# Designing a minibinder against an ACT domain-containing protein

The target is ACT domain-containing protein, from Rhodospirillaceae.

Target sequence: MVLLEASTRRGFHEAVHDIAEAINAAGGWVVTHQFFSNRLASIAFELPARELAAFAAALGDLGVTLHQPVPDRGTEATEIAVQLSITFVQDGPDIRRDVPAFG

Starting minibinder: GRYVRLNGKGEAENPDDPGNPVFVFLNGRIDKDTFEPEISALPVGPPEAFRDAIEAFRARVEAAREELKALAAQ

The structures here are computer models, and the verdicts on binding come from scoring those modelled interfaces, not from measurements.

## 1. Phe23 to Met with Leu42 to Thr

Is the mutant carrying Phe23 to Met and Leu42 to Thr better, worse or the same as the parent (the best design so far, here the starting one) for binding the target?

Prediction: Worse, by a wide margin. In the parent, the binder's Phe23, on strand 2, packs against the target's His13 and His17, while Leu42, on strand 3, covers Ala20, His33 and Phe35. The mutant gives no trustworthy pose, so its new contacts can't be read. Threonine is smaller and more polar than leucine, and methionine lacks phenylalanine's ring; either loss could hurt. The parent stays.

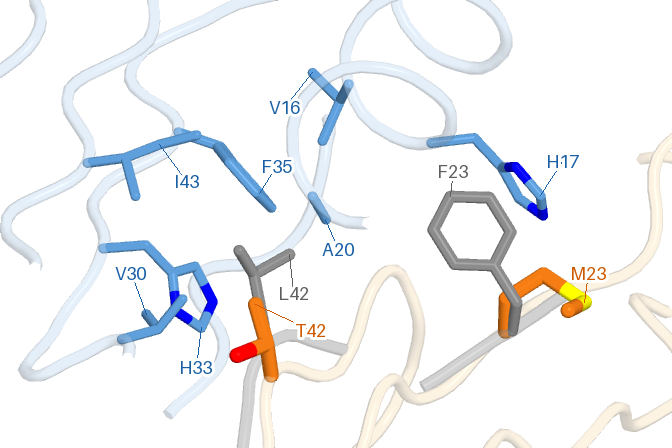
Phe23 to Met and Leu42 to Thr, with the old side chains in gray, the new ones in orange and target residues including His17, Ala20, His33 and Phe35 in blue. Only one of the repeated predictions is pictured each time, with dashes for its possible hydrogen bonds; some don't hold up in repeat predictions, and the text doesn't count them.

## 2. Ala41 to Val with Leu42 to Lys

Do Ala41 to Val and Leu42 to Lys, neighbours on strand 3, do anything to binding at all?

Prediction: Yes, they weaken it greatly. Ala41 makes only slight contact with the target's His33, whereas Leu42 sits against Ala20, His33 and Phe35. Again the model settles on no reliable pose. Lysine puts a charge where leucine met a largely nonpolar patch, which may be the trouble, though the valine edit can't be cleared. Neither edit is kept.

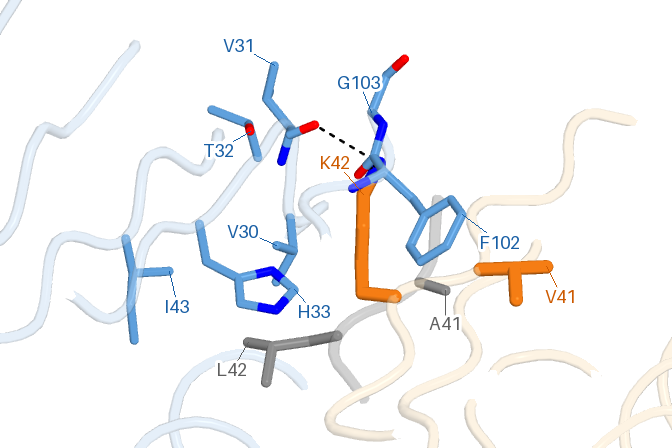
Ala41 to Val and Leu42 to Lys, drawn with target residues including Val30, His33 and Ile43.

## 3. Phe23 to Leu with Val44 to Ala

Would swapping the parent for the mutant with Phe23 to Leu and Val44 to Ala improve our predicted hit?

Prediction: No, a large setback. Phe23 packs on the target's His13 and His17, and Val44, on strand 3, packs on His13 and Phe35. The mutant's pose is too uncertain to show what replaces those contacts. Both new side chains are smaller, so poorer filling around His13 is a reasonable inference, but the pair can't be separated. The parent is unchanged.

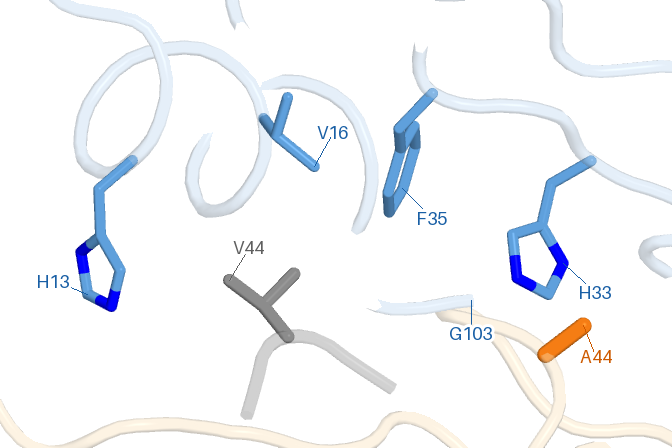
Val44 to Ala, with the mutant laid onto the earlier design's pose, near the target's His13, Val16, His33 and Phe35.

## 4. Pro43 to Met

What verdict would you give Pro43 to Met, on strand 3, for binding the target?

Prediction: Favourable; binding goes up. Pro43 packs on the target's His33. Met43 instead hydrogen-bonds to His33 through its own backbone, something proline's ring restricts, which may explain the gain. It comes despite the loss of a hydrogen bond between the binder's Lys9 and the target's His17. Met43 is carried forward into the new parent.

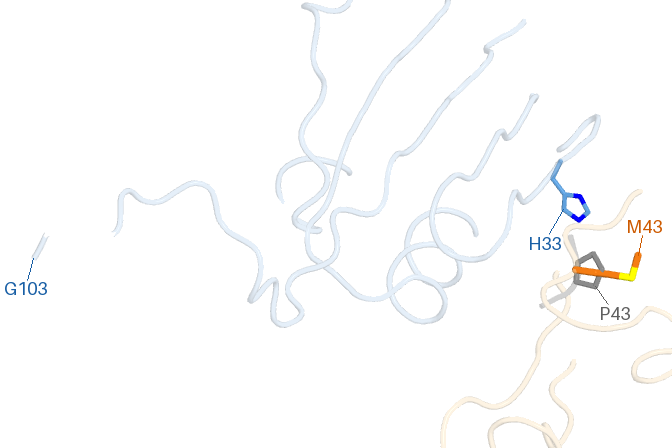
Pro43 to Met, drawn with the target's His33 and Gly103.

## 5. Phe23 to Leu with Phe25 to Thr

Both edits fall on strand 2. Is this mutant better, worse or the same as the parent for binding?

Prediction: Worse, and by a lot. In the parent, Phe23 packs on the target's His13, Val16 and His17, and Phe25 on His17, Ala20 and Glu21. Leu23 keeps only His17, and Thr25 only Ala20. The binder's Asn7 now packs on Asn24, but Lys9 loses its salt bridge with Glu21. Two rings give way to smaller side chains, which probably leaves the helix surface poorly covered. Both phenylalanines remain.

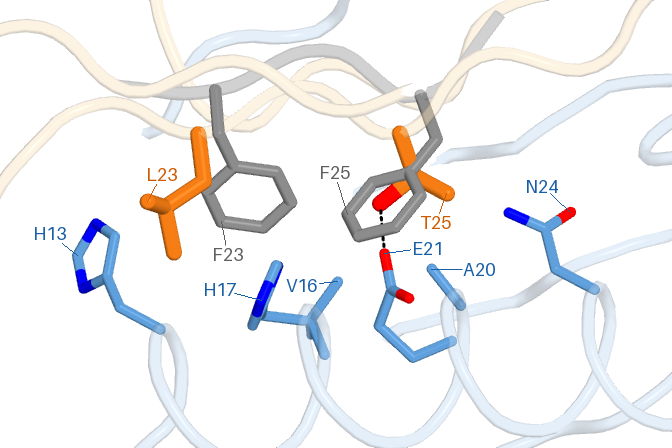
Phe23 to Leu and Phe25 to Thr, drawn with target residues including His13, Val16, His17 and Ala20.

## 6. Phe25 to Asp

Does Phe25 to Asp, made alone, do anything to binding?

Prediction: Yes, it weakens it severely. Phe25 spans the target's His17, Ala20 and Glu21. Asp25 still packs on Ala20 and gains a hydrogen bond to Asn24, but loses the other two. The new polar contact seemingly can't repay the loss of a large nonpolar ring. With no second edit involved, this drop belongs to position 25. The parent stands.

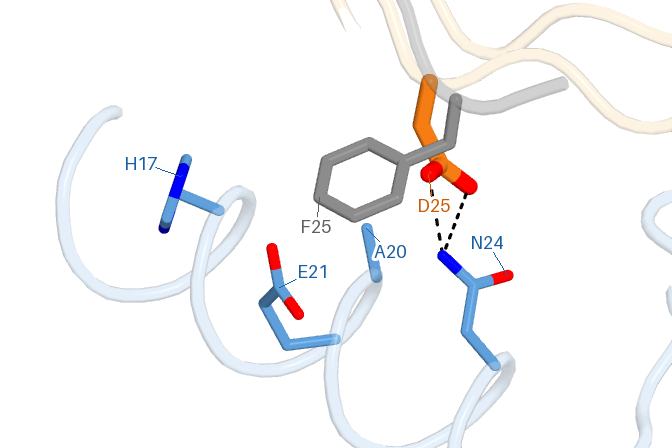
Phe25 to Asp, drawn with the target's His17, Ala20, Glu21 and Asn24.

## 7. Arg5 to Lys with Ser40 to Leu

Would swapping the parent for the mutant with Arg5 to Lys and Ser40 to Leu improve the predicted binder?

Prediction: No, a serious setback. Arg5, on strand 1, forms a salt bridge with the target's Glu79. Ser40, on strand 3, packs on Trp29 and its side chain hydrogen-bonds to the backbone of Val30. The mutant has no dependable pose. Lysine keeps arginine's positive charge, but leucine cannot make serine's hydrogen bond, so that loss is one plausible cause. The pair leaves it unproven, and neither edit is adopted.

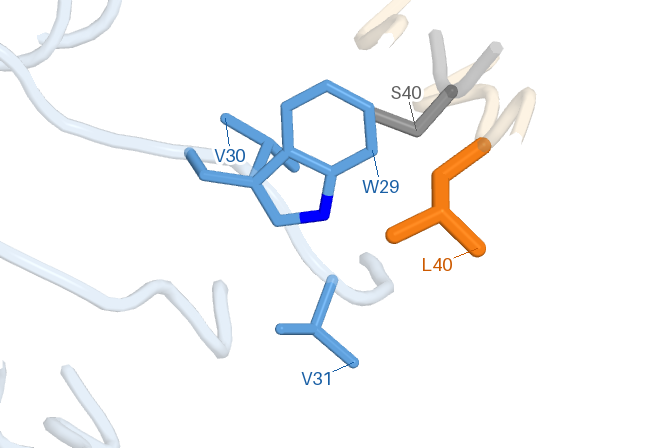
Ser40 to Leu, with the mutant laid onto the earlier design's pose, near the target's Trp29, Val30 and Val31.

## 8. Phe23 to Leu with Ala41 to Tyr

What verdict would you give Phe23 to Leu plus Ala41 to Tyr for binding the target?

Prediction: Unfavourable; binding goes down sharply. Leu23 holds on to His17 but loses the target's His13 and Val16. At position 41, alanine's backbone hydrogen bond to His33 disappears, and Tyr41 packs on Gly103 instead. Leucine's smaller, ringless side chain may cover the helix less well, but the tyrosine edit changes contacts too, so the blame is shared. The parent keeps Phe23 and Ala41.

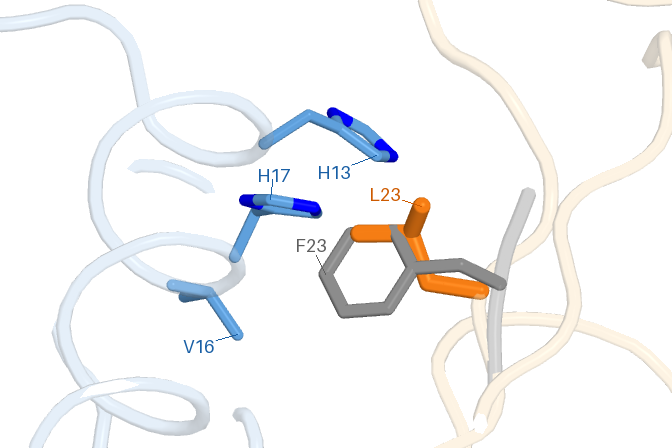
Phe23 to Leu, drawn with the target's His13, Val16 and His17.

## 9. Asn27 to Ala with Arg29 to Ala

Is the mutant with Asn27 to Ala and Arg29 to Ala, both on strand 2, better, worse or the same as the parent for binding?

Prediction: Worse, by a large step. Asn27 hydrogen-bonds to the target's Asn24 and to the backbone of Val30, and packs on Trp29. Arg29 also packs on Trp29 and pairs with Glu46. No confident arrangement emerges for the mutant. Alanine can make neither the side-chain hydrogen bonds nor the salt bridge, a likely reason for the fall, though the two positions can't be ranked. Both originals stay.

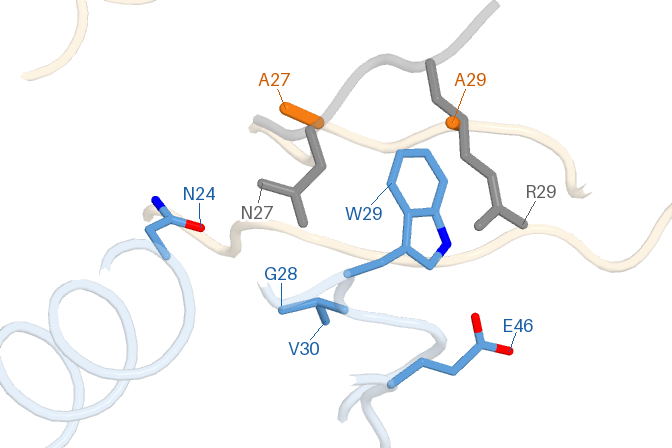
Asn27 to Ala and Arg29 to Ala, with the mutant laid onto the earlier design's pose, near target residues including Asn24, Trp29 and Glu46.

## 10. Asn7 to Lys with Phe23 to His

Do Asn7 to Lys, on strand 1, and Phe23 to His, on strand 2, do anything to binding?

Prediction: Yes, they weaken it heavily. Asn7 only grazes the target's Asn24, and Lys7 gains a hydrogen bond to that residue's backbone. His23, however, keeps His17 and loses His13 and Val16. Elsewhere, the binder's Asn20 stops packing on His13, and Val44 on Phe35. Histidine is aromatic but smaller and more polar than phenylalanine, which may be why it falls short. The parent is retained.

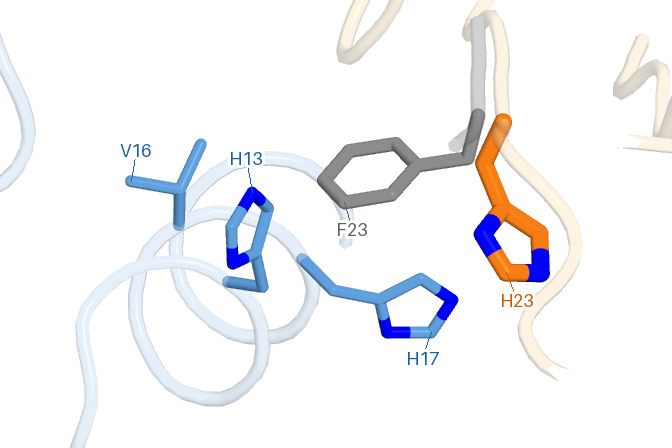
Phe23 to His, drawn with the target's His13, Val16 and His17.

## 11. Ser40 to Phe with Ala41 to Ser

Would swapping the parent for the mutant with Ser40 to Phe and Ala41 to Ser, side by side on strand 3, improve predicted binding?

Prediction: No, a setback. Phe40 packs on the target's Trp29 and Val31 but gives up serine's hydrogen bond to the backbone of Val30. Ser41 preserves the backbone hydrogen bond to His33. The binder's Glu38 also stops packing on Trp29. Phenylalanine adds nonpolar surface but has no polar group to replace serine's, a plausible cost. The edits are dropped.

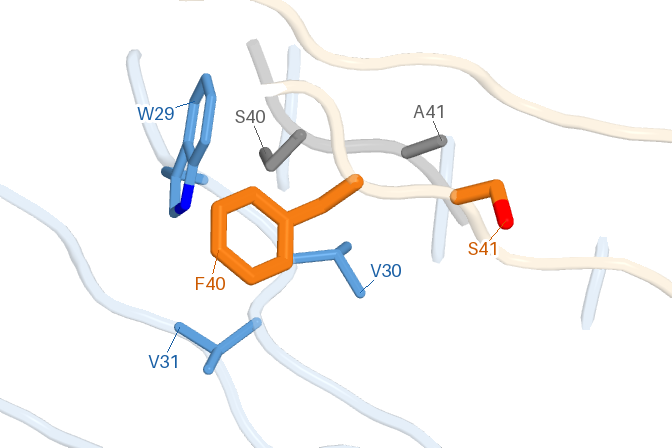
Ser40 to Phe and Ala41 to Ser, drawn with the target's Trp29, Val30 and Val31.

## 12. Lys9 to Glu

What verdict would you give Lys9 to Glu, on strand 1, for binding the target?

Prediction: Unfavourable; binding goes down. Lys9 forms a salt bridge with the target's Glu21. Glu9 places a second negative charge close to it, so attraction probably becomes repulsion. This edit is alone, so the loss can be assigned to it. Lys9 stays in the parent.

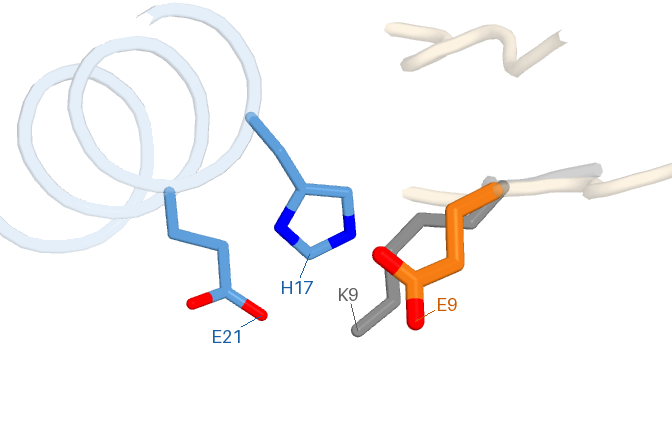
Lys9 to Glu, drawn with the target's His17 and Glu21.

## 13. Val22 to Asp with Gly28 to Ala

Is the mutant with Val22 to Asp and Gly28 to Ala, both on strand 2, better, worse or the same as the parent for binding?

Prediction: Better. Val22 has no steady contact with the target, while Asp22 hydrogen-bonds to His13. Position 28 just brushes Trp29 both before and after. The visible gain is therefore at Asp22, whose polar side chain can bond where valine's cannot, but the edits were not tested apart. Asp22 and Ala28 both join the parent.

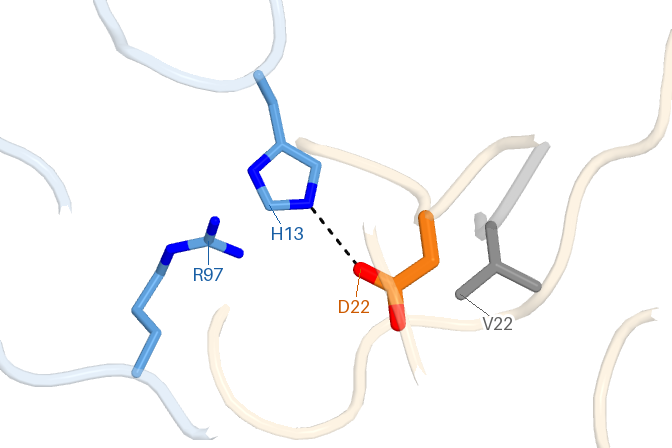
Val22 to Asp, drawn with the target's His13 and Arg97.

## 14. Asp52 to Glu

Does Asp52 to Glu, on helix 1, do anything to binding at all?

Prediction: Not really, it's neutral. Neither Asp52 nor Glu52 steadily contacts the target, and the negative charge is the same, which fits a flat result. The model does lose the hydrogen bond between the binder's Asn27 and the target's Asn24, with no clear effect on the verdict. The parent keeps Asp52.

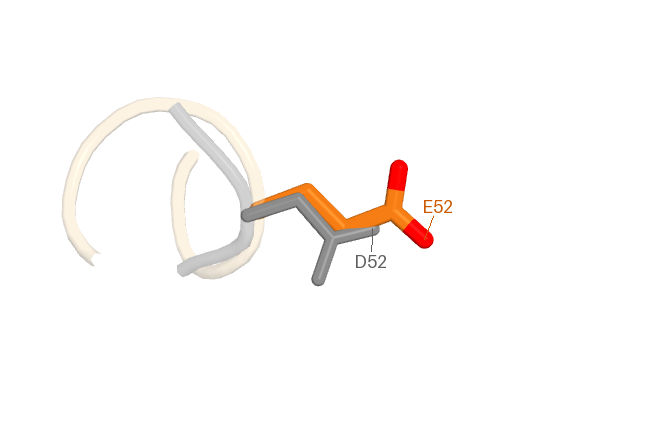
Asp52 to Glu, with no target residue close enough to be drawn.

## 15. Lys9 to Arg with Pro46 to Phe

Would swapping the parent for the mutant with Lys9 to Arg, on strand 1, and Pro46 to Phe, in a loop, improve predicted binding?

Prediction: Yes, an improvement. Arg9 maintains the salt bridge with the target's Glu21. Pro46 has no steady contact, whereas Phe46 packs on Val99 and Pro100. The binder's Asn14 also gains a hydrogen bond to His13 and Val44 packs on Val16, while Leu42 loses His33. Phenylalanine's larger nonpolar surface may help, but the pair shares the credit. Arg9 and Phe46 are carried forward.

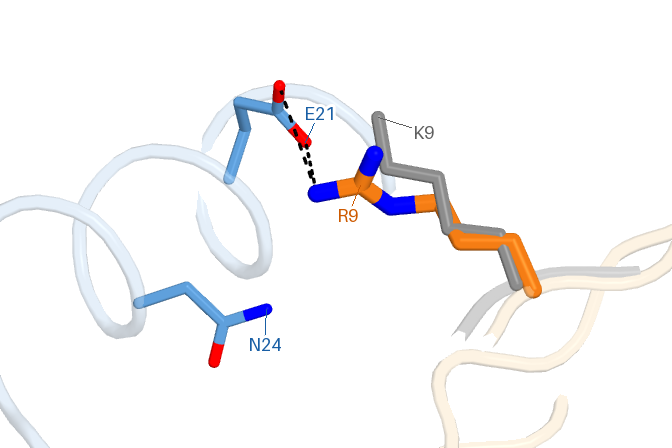
Lys9 to Arg, drawn with the target's Glu21 and Asn24.

## 16. Phe25 to Arg with Pro47 to Val

What verdict would you give Phe25 to Arg, on strand 2, plus Pro47 to Val, at the start of helix 1?

Prediction: Unfavourable; binding goes down steeply. Arg25 packs on the target's Glu21 and forms a salt bridge with it, but loses His17 and Ala20. Val47 gives up proline's faint contact with Pro100. Elsewhere, the binder's Arg29 gains a salt bridge with Glu79 and Leu42 regains His33. A charged side chain seems a poor stand-in for phenylalanine's nonpolar ring, though Val47 may contribute. The parent stands.

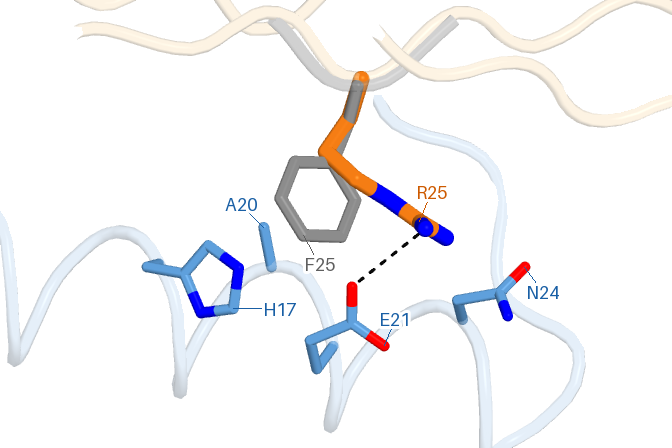
Phe25 to Arg, drawn with the target's His17, Ala20, Glu21 and Asn24.

## The best design

The overall best is the parent from trial 15, carrying Lys9 to Arg, Val22 to Asp, Gly28 to Ala, Pro43 to Met and Pro46 to Phe. It is predicted to bind far better than the starting design.

Best design: GRYVRLNGRGEAENPDDPGNPDFVFLNARIDKDTFEPEISALMVGFPEAFRDAIEAFRARVEAAREELKALAAQ

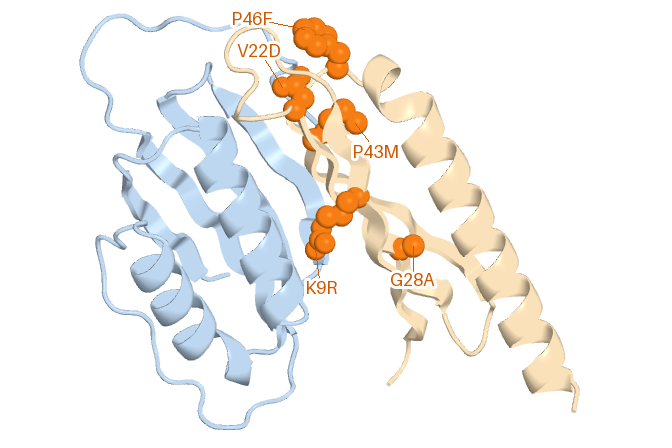
The whole complex, target in pale blue and binder in pale orange, with the side chains that differ from the start shown as orange spheres.

## What this target wants from a binder

The predictions favor large nonpolar rings at binder positions 23 and 25, against the target's helix residues His13, Val16, His17, Ala20 and Glu21. The evidence is firmest at 25, where aspartate alone is costly; threonine and arginine also fail, but in pairs. At 23, methionine, leucine and histidine all fare badly, always beside another edit.

Position 9 favors a positive charge facing Glu21, and a negative one is best avoided. Position 22 appears to suit aspartate, which in the best design reaches both His13 and Arg97.

Around the target's Trp29, the predictions favor keeping Asn27, Arg29 and Ser40, which combine packing with polar contacts. Larger nonpolar replacements at 40 coincide with losses, as do alanines at 27 and 29, all in paired tests. Leu42 and Val44 look worth keeping as nonpolar side chains, with the same caution.

Met43, tested alone, is preferred to proline beside His33. Phe46 looks useful against Val99 and Pro100, though it arrived with Arg9. The broad lesson is to keep the nonpolar core intact, match charges at its edge, and not expect one new polar contact to pay for a lost ring.